Substitutions in a minibinder against probable prefoldin subunit 6

The target was probable prefoldin subunit 6 from Psoroptidia, possibly a single domain of it.

Target sequence: MDVKQQINEELNKFQTIRNQCKKILSQRGQLEIQLNENKLVKEELDLLEDGAKTFKLIGPALIKIELKEAQDNVNNRIKYITEELKRYDQTLETLTKQQDKHREAVMKLEQATQQAMSAAVASNPK

Starting binder: MRRRRRIATITFRSRDPDGPLTSVRVLRVDDPDGDPPFPPDDPPAFVIAENEEDARAALPFLL

Predicted starting complex, target first:
């Protein structure tokens, strides 16, 4: 396998990982928006007095719930989203390390090619 | 996609055009785990009111 083909193979691997990272970053961004929205709702719920009447609106249905239940639901959702974001960050870290590995492999192969070309030019000066 | 209202106050007069204003708060969130999915742009909400009568009177303005 010649060096040119090896460079092309490493670039293809780099590009594949780059595309995976873009997809994960998009999904992460949407989830981060949801996290911030739920944090704002939590802040509003935490300011309420114990006597506040709380209802869950699902489509056209208005269902009475306890304030504590609403707080617990939002807290659980914030926890779930935070853990999902952590998983996305771990996956991105792994993919970024793999991407860097392939980028470095390309740079080393290009350096070796340049050194070989420089030696060939020096042996045949015009 | 239009901006979603996450936190809103709805103020209205439910009994008497000269009477006191009634207010409810609407706090929009996605459903917790285990609920059926909703469309992505219309998550479920909590409604906060001083009493059940006010919350139910607000319902036409929430839909």
């Amino acid at each position: 396998m010649d060096v040119k083909q090896q460079i092309n193979e490493e670039l293809n691997k780099f590009q594949t990982i780059r595309n995976q990272c873009k997809k994960i970053l998009s999904q992460r961004g949407q989830l981060e928006i949801q996290l911030n929205e739920n944090k704002l709702v939590k802040e509003e719920l935490d300011l309420l007095e114990d006597g506040a009447k709380t209802f869950k609106l699902i489509g056209p249905a208005l269902i009475k719930i306890e304030l504590k239940e609403a707080q617990d639901n939002v807290n659980n959702r914030i926890k779930y989203i935070t853990e999902e974001l952590k998983r996305y960050d771990q996956t991105l870290e792994t993919l970024t390390k793999q991407q860097d590995k392939h980028r470095e492999a390309v740079m080393k192969l290009e350096q070796a090619t340049q050194q070989a070309m420089s030696a060939a030019v020096a042996s045949n000066p015009k | 996609m239009r901006r979603r209202r996450r936190i809103a106050t709805i103020t209205f007069r439910s009994r008497d055009p000269d009477g006191p204003l009634t207010s409810v708060r609407v706090l929009r969130v996605d459903d917790p785990d285990g609920d059926p999915p909703f469309p992505p742009d219309d998550p479920p909400a909590f409604v906060i009111a001083e009493n059940e009568e006010d919350a139910r009177a607000a319902l036409p303005f929430l839909l």

All structures and effects reported here came from computational prediction, and none was measured.

1. The binder with the loop substitutions P36G and N51D was predicted to bind more avidly than the starting design and became the working design. Position 36 made no steady contact before or after, and position 51 only grazed target K53 and F55. The contacts did not explain the gain, and neither substitution could be credited alone.

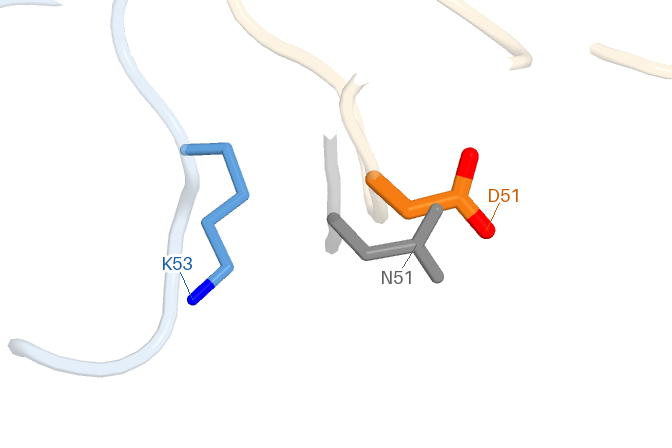
N51D beside target K53, with the old side chain gray, the new one orange and the target blue. In every panel, a dashed line is a polar contact in that particular model; only those that persist from model to model count as bonds in the text.

2. Mutant V47M, in the binder's third strand, had far lower predicted affinity than the working design. Methionine kept valine's backbone hydrogen bond with target F55 and its packing against target L62, but contacts with target L57, P60 and R77 disappeared elsewhere. The longer side chain may have fitted poorly and displaced other parts of the binder.

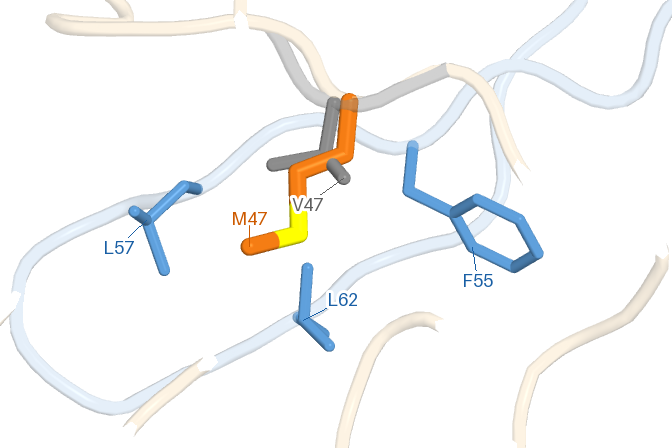
V47M with target F55, L57 and L62.

3. With R3K in a loop and A55N in the helix, the binder was expected to bind much less tightly. No reliable pose emerged. Binder R3 had only brushed target I33, whereas binder A55 had rested against target F55. A larger, polar asparagine plausibly suited that aromatic surface poorly, although its effect was not isolated.

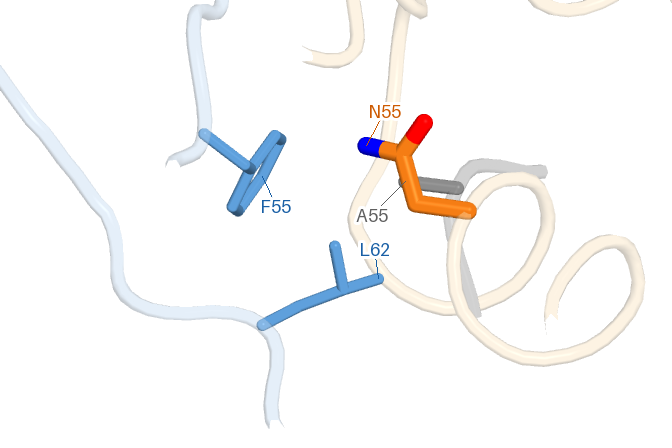
A55N with target F55 and L62.

4. The binder with D35P in a loop and P44R in the third strand was predicted to bind more avidly, and both were carried forward. Position 35 still lacked a steady contact. Binder R44 formed a backbone hydrogen bond with target L57, which proline had scarcely touched, and binder V29 and D42 gained hydrogen bonds to target R77 and N73, respectively. Proline lacks an amide hydrogen, so its removal may have extended the strand pairing, though D35P could also have contributed.

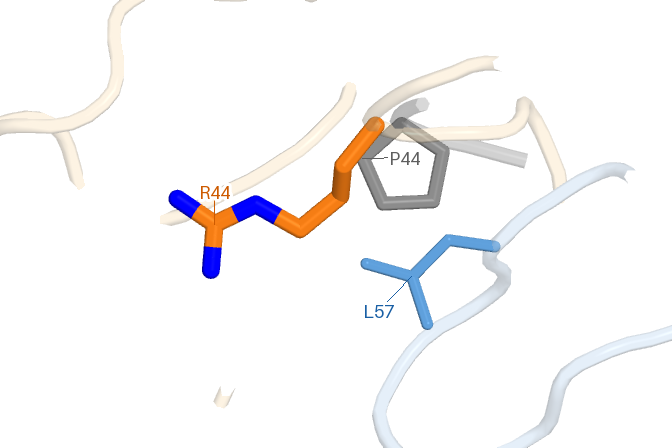
P44R with target L57.

5. Mutant G36I had higher predicted affinity and became the working design. Where glycine had made no steady contact, isoleucine packed against L31, Y80 and E84 on the target's helices, and binder P35 now reached target Q30. The branched hydrocarbon probably anchored the loop on this partly nonpolar patch.

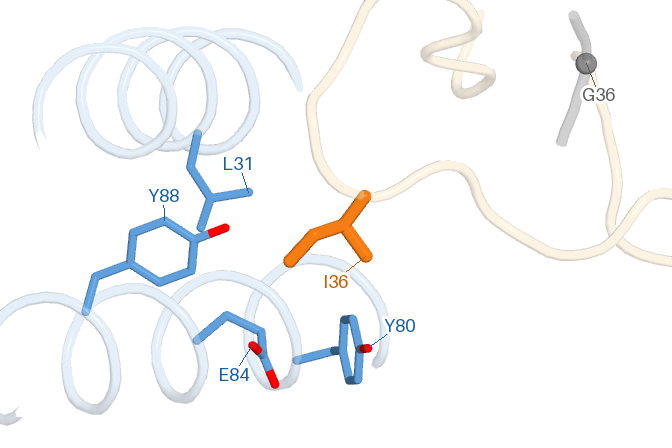
G36I with target L31, Y80, E84 and Y88, the old binder superimposed on the new pose.

6. With F46L in the third strand, the binder was expected to bind less tightly. Phenylalanine had lain against target K56, I65, A70, N73 and V74. Leucine kept K56 and A70 and reached target L45 but gave up the others, while binder P43 lost target N73. The smaller side chain apparently underfilled a site suited to an aromatic ring.

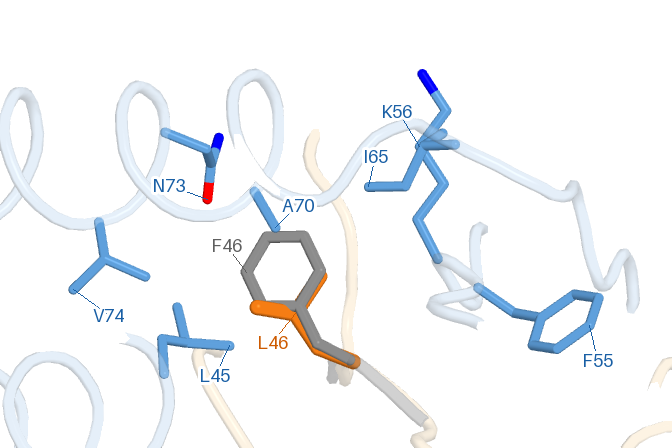
F46L with target L45, F55, K56, I65, A70, N73 and V74.

7. The binder with F46T and D51W was predicted to bind far less avidly. It adopted a different pose, in which T46 had no steady contact and W51 lay against target Q34, E37, N38 and V41, away from the strand that aspartate had grazed. Losing the ring probably hurt, as in mutant 6, but the bulky tryptophan may also have favored the rearrangement.

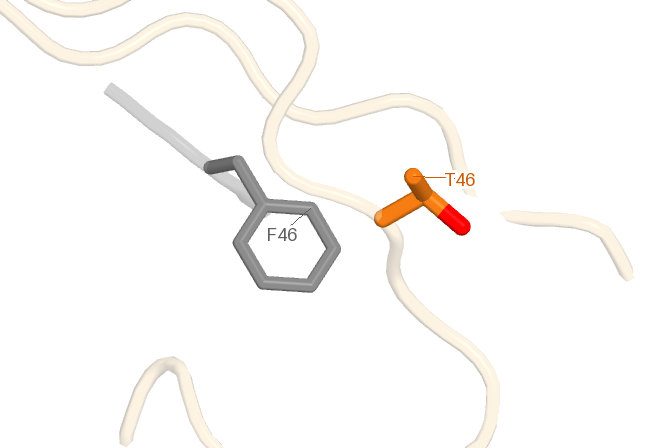
F46T, with the old binder superimposed on the new pose and no target residue near enough to draw.

8. Mutant G34S had higher predicted affinity and became the working design. Glycine had lacked a steady partner, whereas serine hydrogen-bonded to target Q34. The backbone of binder P37 gained a hydrogen bond to target Y80, while that of binder P43 lost one to target R77. A small polar side chain seemed to help seat this loop.

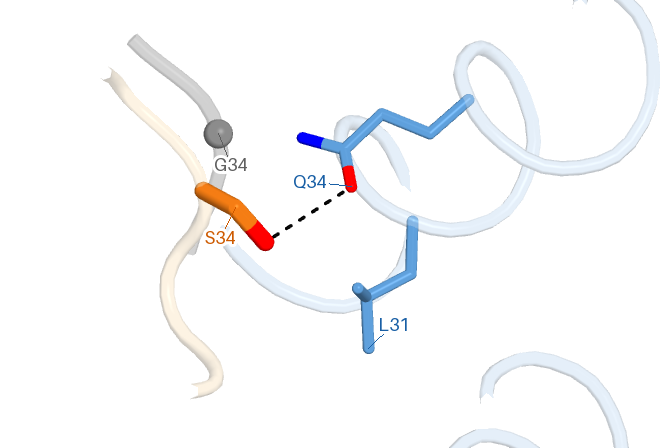
G34S with target L31 and Q34.

9. With the loop substitutions R6K and D41N, the binder was expected to bind about as tightly, and neither was kept. Lysine still lay against target E37 but lost arginine's salt bridge to it. Position 41 only skimmed target I58 with either residue, suggesting that its charge mattered little.

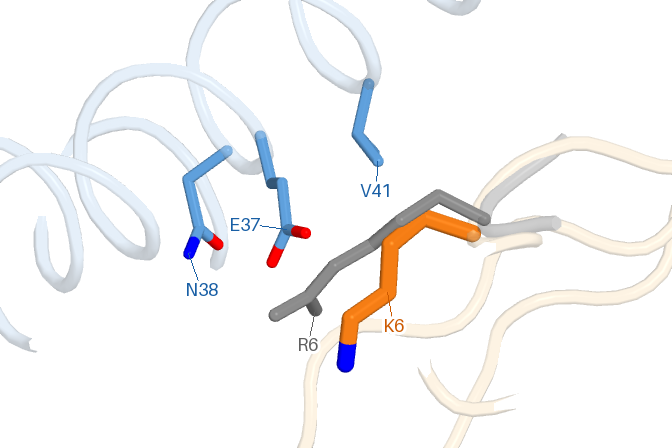
R6K with target E37, N38 and V41.

10. The binder with V29Y and D41E, both in loops, was predicted to bind about as avidly as the working design, which was retained. Tyrosine preserved valine's contacts with target R77 and added packing and hydrogen bonds at target N73 and V74, while binder E41 stayed peripheral. However, binder P43 and F46 lost target N73, and binder I7 lost target V41, so the gains may simply have replaced existing contacts.

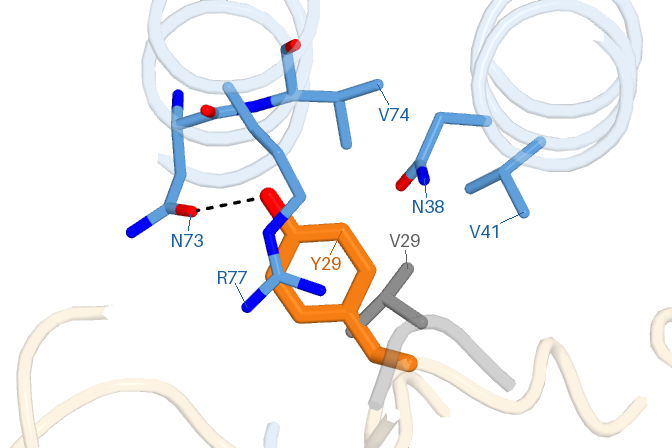
V29Y with target N38, V41, N73, V74 and R77.

11. Mutant I36P had far lower predicted affinity. It removed the isoleucine that had rested on target L31, Y80 and E84, and the complex could not be modelled with confidence. Proline had occupied this position in the starting binder, but it now followed P35 and may have locked the remodelled loop in an unsuitable shape.

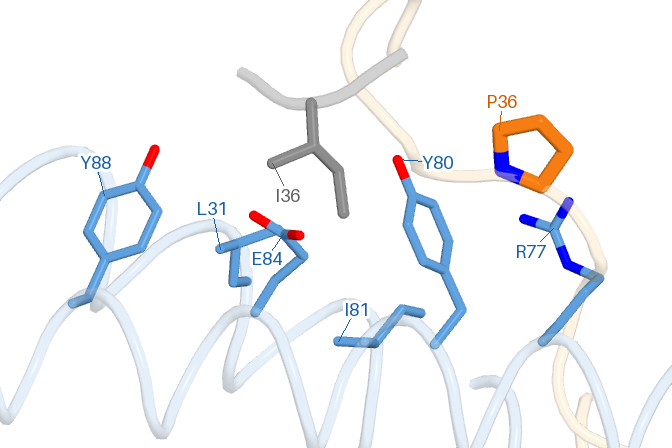
I36P with target L31, R77, Y80, I81, E84 and Y88, superimposed on the earlier pose.

12. With R56E in the helix, the binder was expected to bind about as tightly, and the substitution was not adopted. Arginine had packed against target L62 and hydrogen-bonded to its backbone, whereas glutamate hardly reached it. The binder's own L59 and L62 moved into contact with that leucine, perhaps compensating.

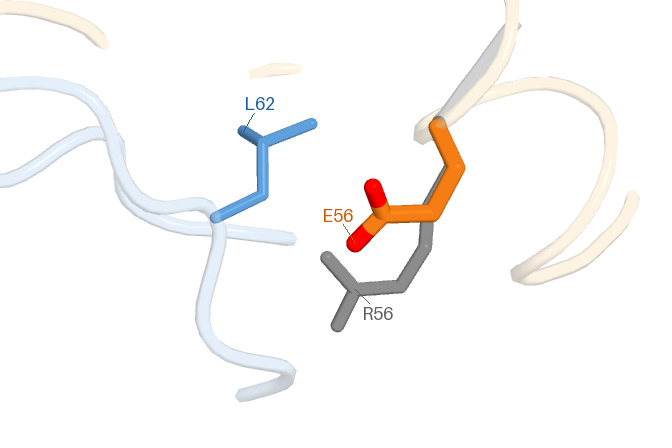
R56E with target L62.

13. The binder with D51L and, in the helix, L62E was predicted to bind far less avidly. It had no dependable pose. Binder D51 had only grazed target K53 and F55, and binder L62 target L57, so lost contacts offered little explanation. A new charge near a nonpolar surface, or a disturbed binder fold, might have been responsible.

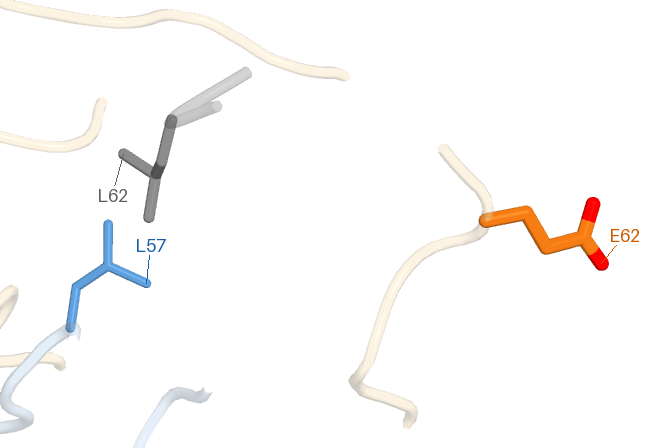
L62E with target L57, superimposed on the earlier pose.

14. Mutant F38N/D51E had similar predicted affinity and was not carried forward. In the loop, phenylalanine had packed against target R77, Y80 and I81, while asparagine merely brushed R77. Meanwhile, the longer glutamate formed a salt bridge with target K53, and the backbone of binder E50 hydrogen-bonded to the same residue. These gains may have offset the lost packing, but neither substitution was tested alone.

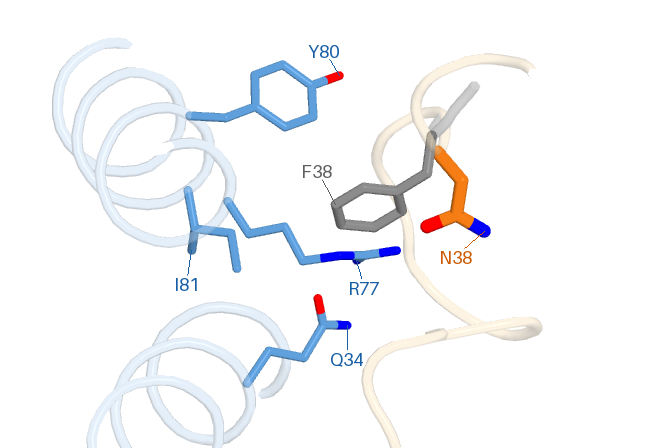
F38N with target Q34, R77, Y80 and I81.

15. With R6K alone, the binder was expected to bind about as tightly, leaving the working design unchanged. As in mutant 9, lysine kept the packing against target E37 without the salt bridge, which therefore appeared dispensable.

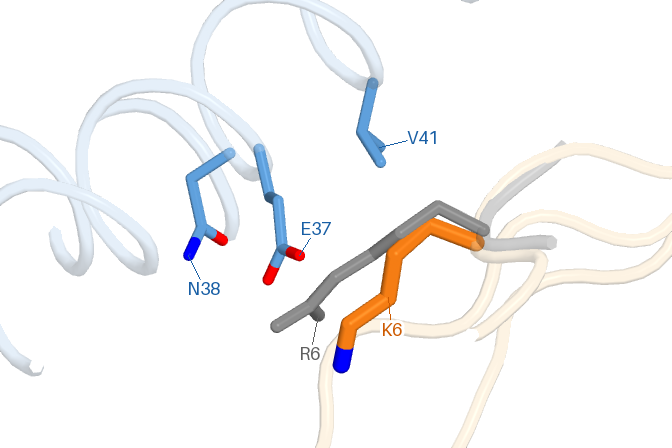
R6K with target E37, N38 and V41.

16. The binder with I36R and, in the helix, E52V was predicted to bind less avidly. Arginine retained isoleucine's partners and added a salt bridge to target E84, and valine lay against target F55 as glutamate had. Elsewhere, hydrogen bonds from binder P37 to target Y80 and from binder R56 to target L62 vanished, as did the packing of binder R44 on target L57. Either substitution could have shifted the fit.

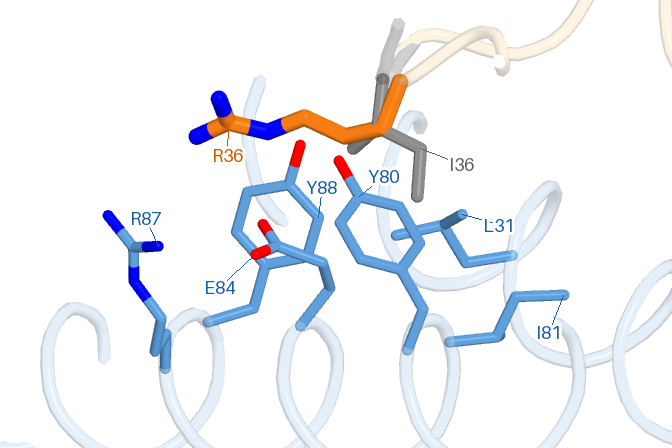
I36R with target L31, Y80, I81, E84, R87 and Y88.

17. Mutant D30H had similar predicted affinity and was not retained. This loop aspartate had by now only marginal contact with target R77, and histidine had no steady partner. Binder I36 gained target I81, while binder P35 and D42 lost contacts with target Q30 and N73. Position 30 seemed to contribute little.

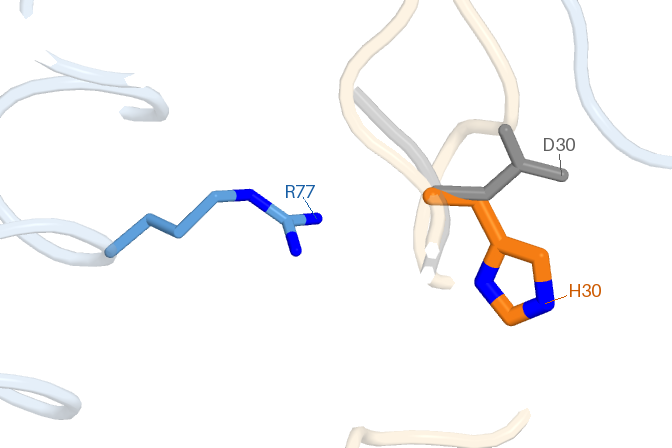
D30H with target R77.

18. With V29P, the binder was expected to bind much less tightly. Proline still lay against target R77, but the backbone hydrogen bond switched from that residue to target N38, and binder R44 lost its hydrogen bond to target G59. Since valine and tyrosine both kept the R77 bond, proline's constrained backbone was the likely problem.

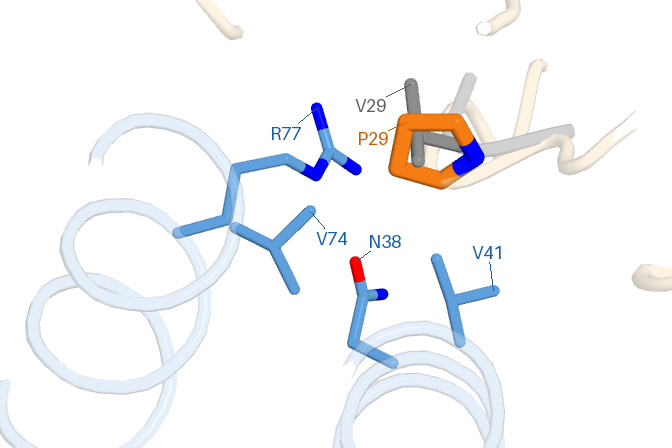
V29P with target N38, V41, V74 and R77.

19. The binder with L27F in the second strand and R44V in the third was predicted to bind about as avidly, and neither was kept. Phenylalanine added target L48 to leucine's partners, target V41, E44 and L45. Valine lost arginine's packing on target L57 and its contacts with target G59 but preserved the backbone bond to L57. Strand pairing may thus have mattered more than the side chain at 44, although L27F could have masked a loss.

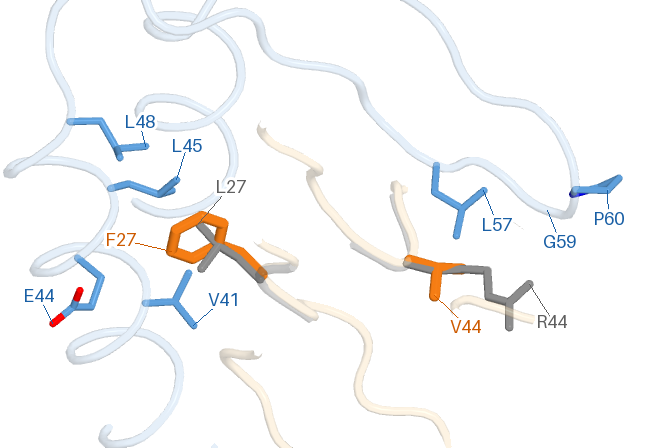
L27F and R44V with target V41, E44, L45, L48, L57, G59 and P60.

The best design overall was mutant 8, which differed from the start by G34S, D35P, P36I, P44R and N51D. It had a confidently modelled interface and far higher predicted affinity than the starting binder.

Final binder: MRRRRRIATITFRSRDPDGPLTSVRVLRVDDPDSPIPFPPDDPRAFVIAEDEEDARAALPFLL

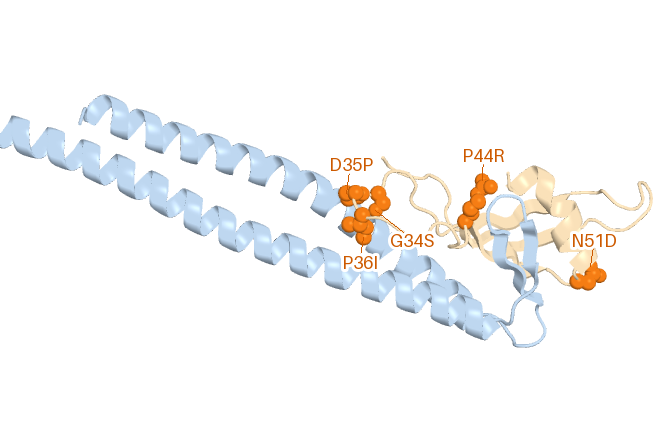
The final complex, with the target pale blue, the binder pale orange and side chains that differ from the start as orange spheres.

The predictions favored a binder whose residues 44 to 49 paired as a strand with target K53, F55 and L57. Within that strand, they favored a residue other than proline at 44, an aromatic ring at 46 against target I65, A70 and V74, and compact valine at 47 against target L62. A binder loop provided a second anchor on the target's helices, with small polar serine at 34 bonding to target Q34 and hydrophobic isoleucine at 36 lying on target L31 and Y80. Nonpolar residues at binder 7 and 27 covered the surface around target V41, whereas positions 6, 30, 41 and 56 tolerated the replacements tried.

The predictions argued against proline at binder 29 or 36, a smaller residue at 46 and methionine at 47. Paired substitutions suggested, less certainly, keeping binder A55 and L62 nonpolar and avoiding large hydrophobic residues at 51. Added contacts and salt bridges did not reliably raise predicted affinity when others were lost along the way.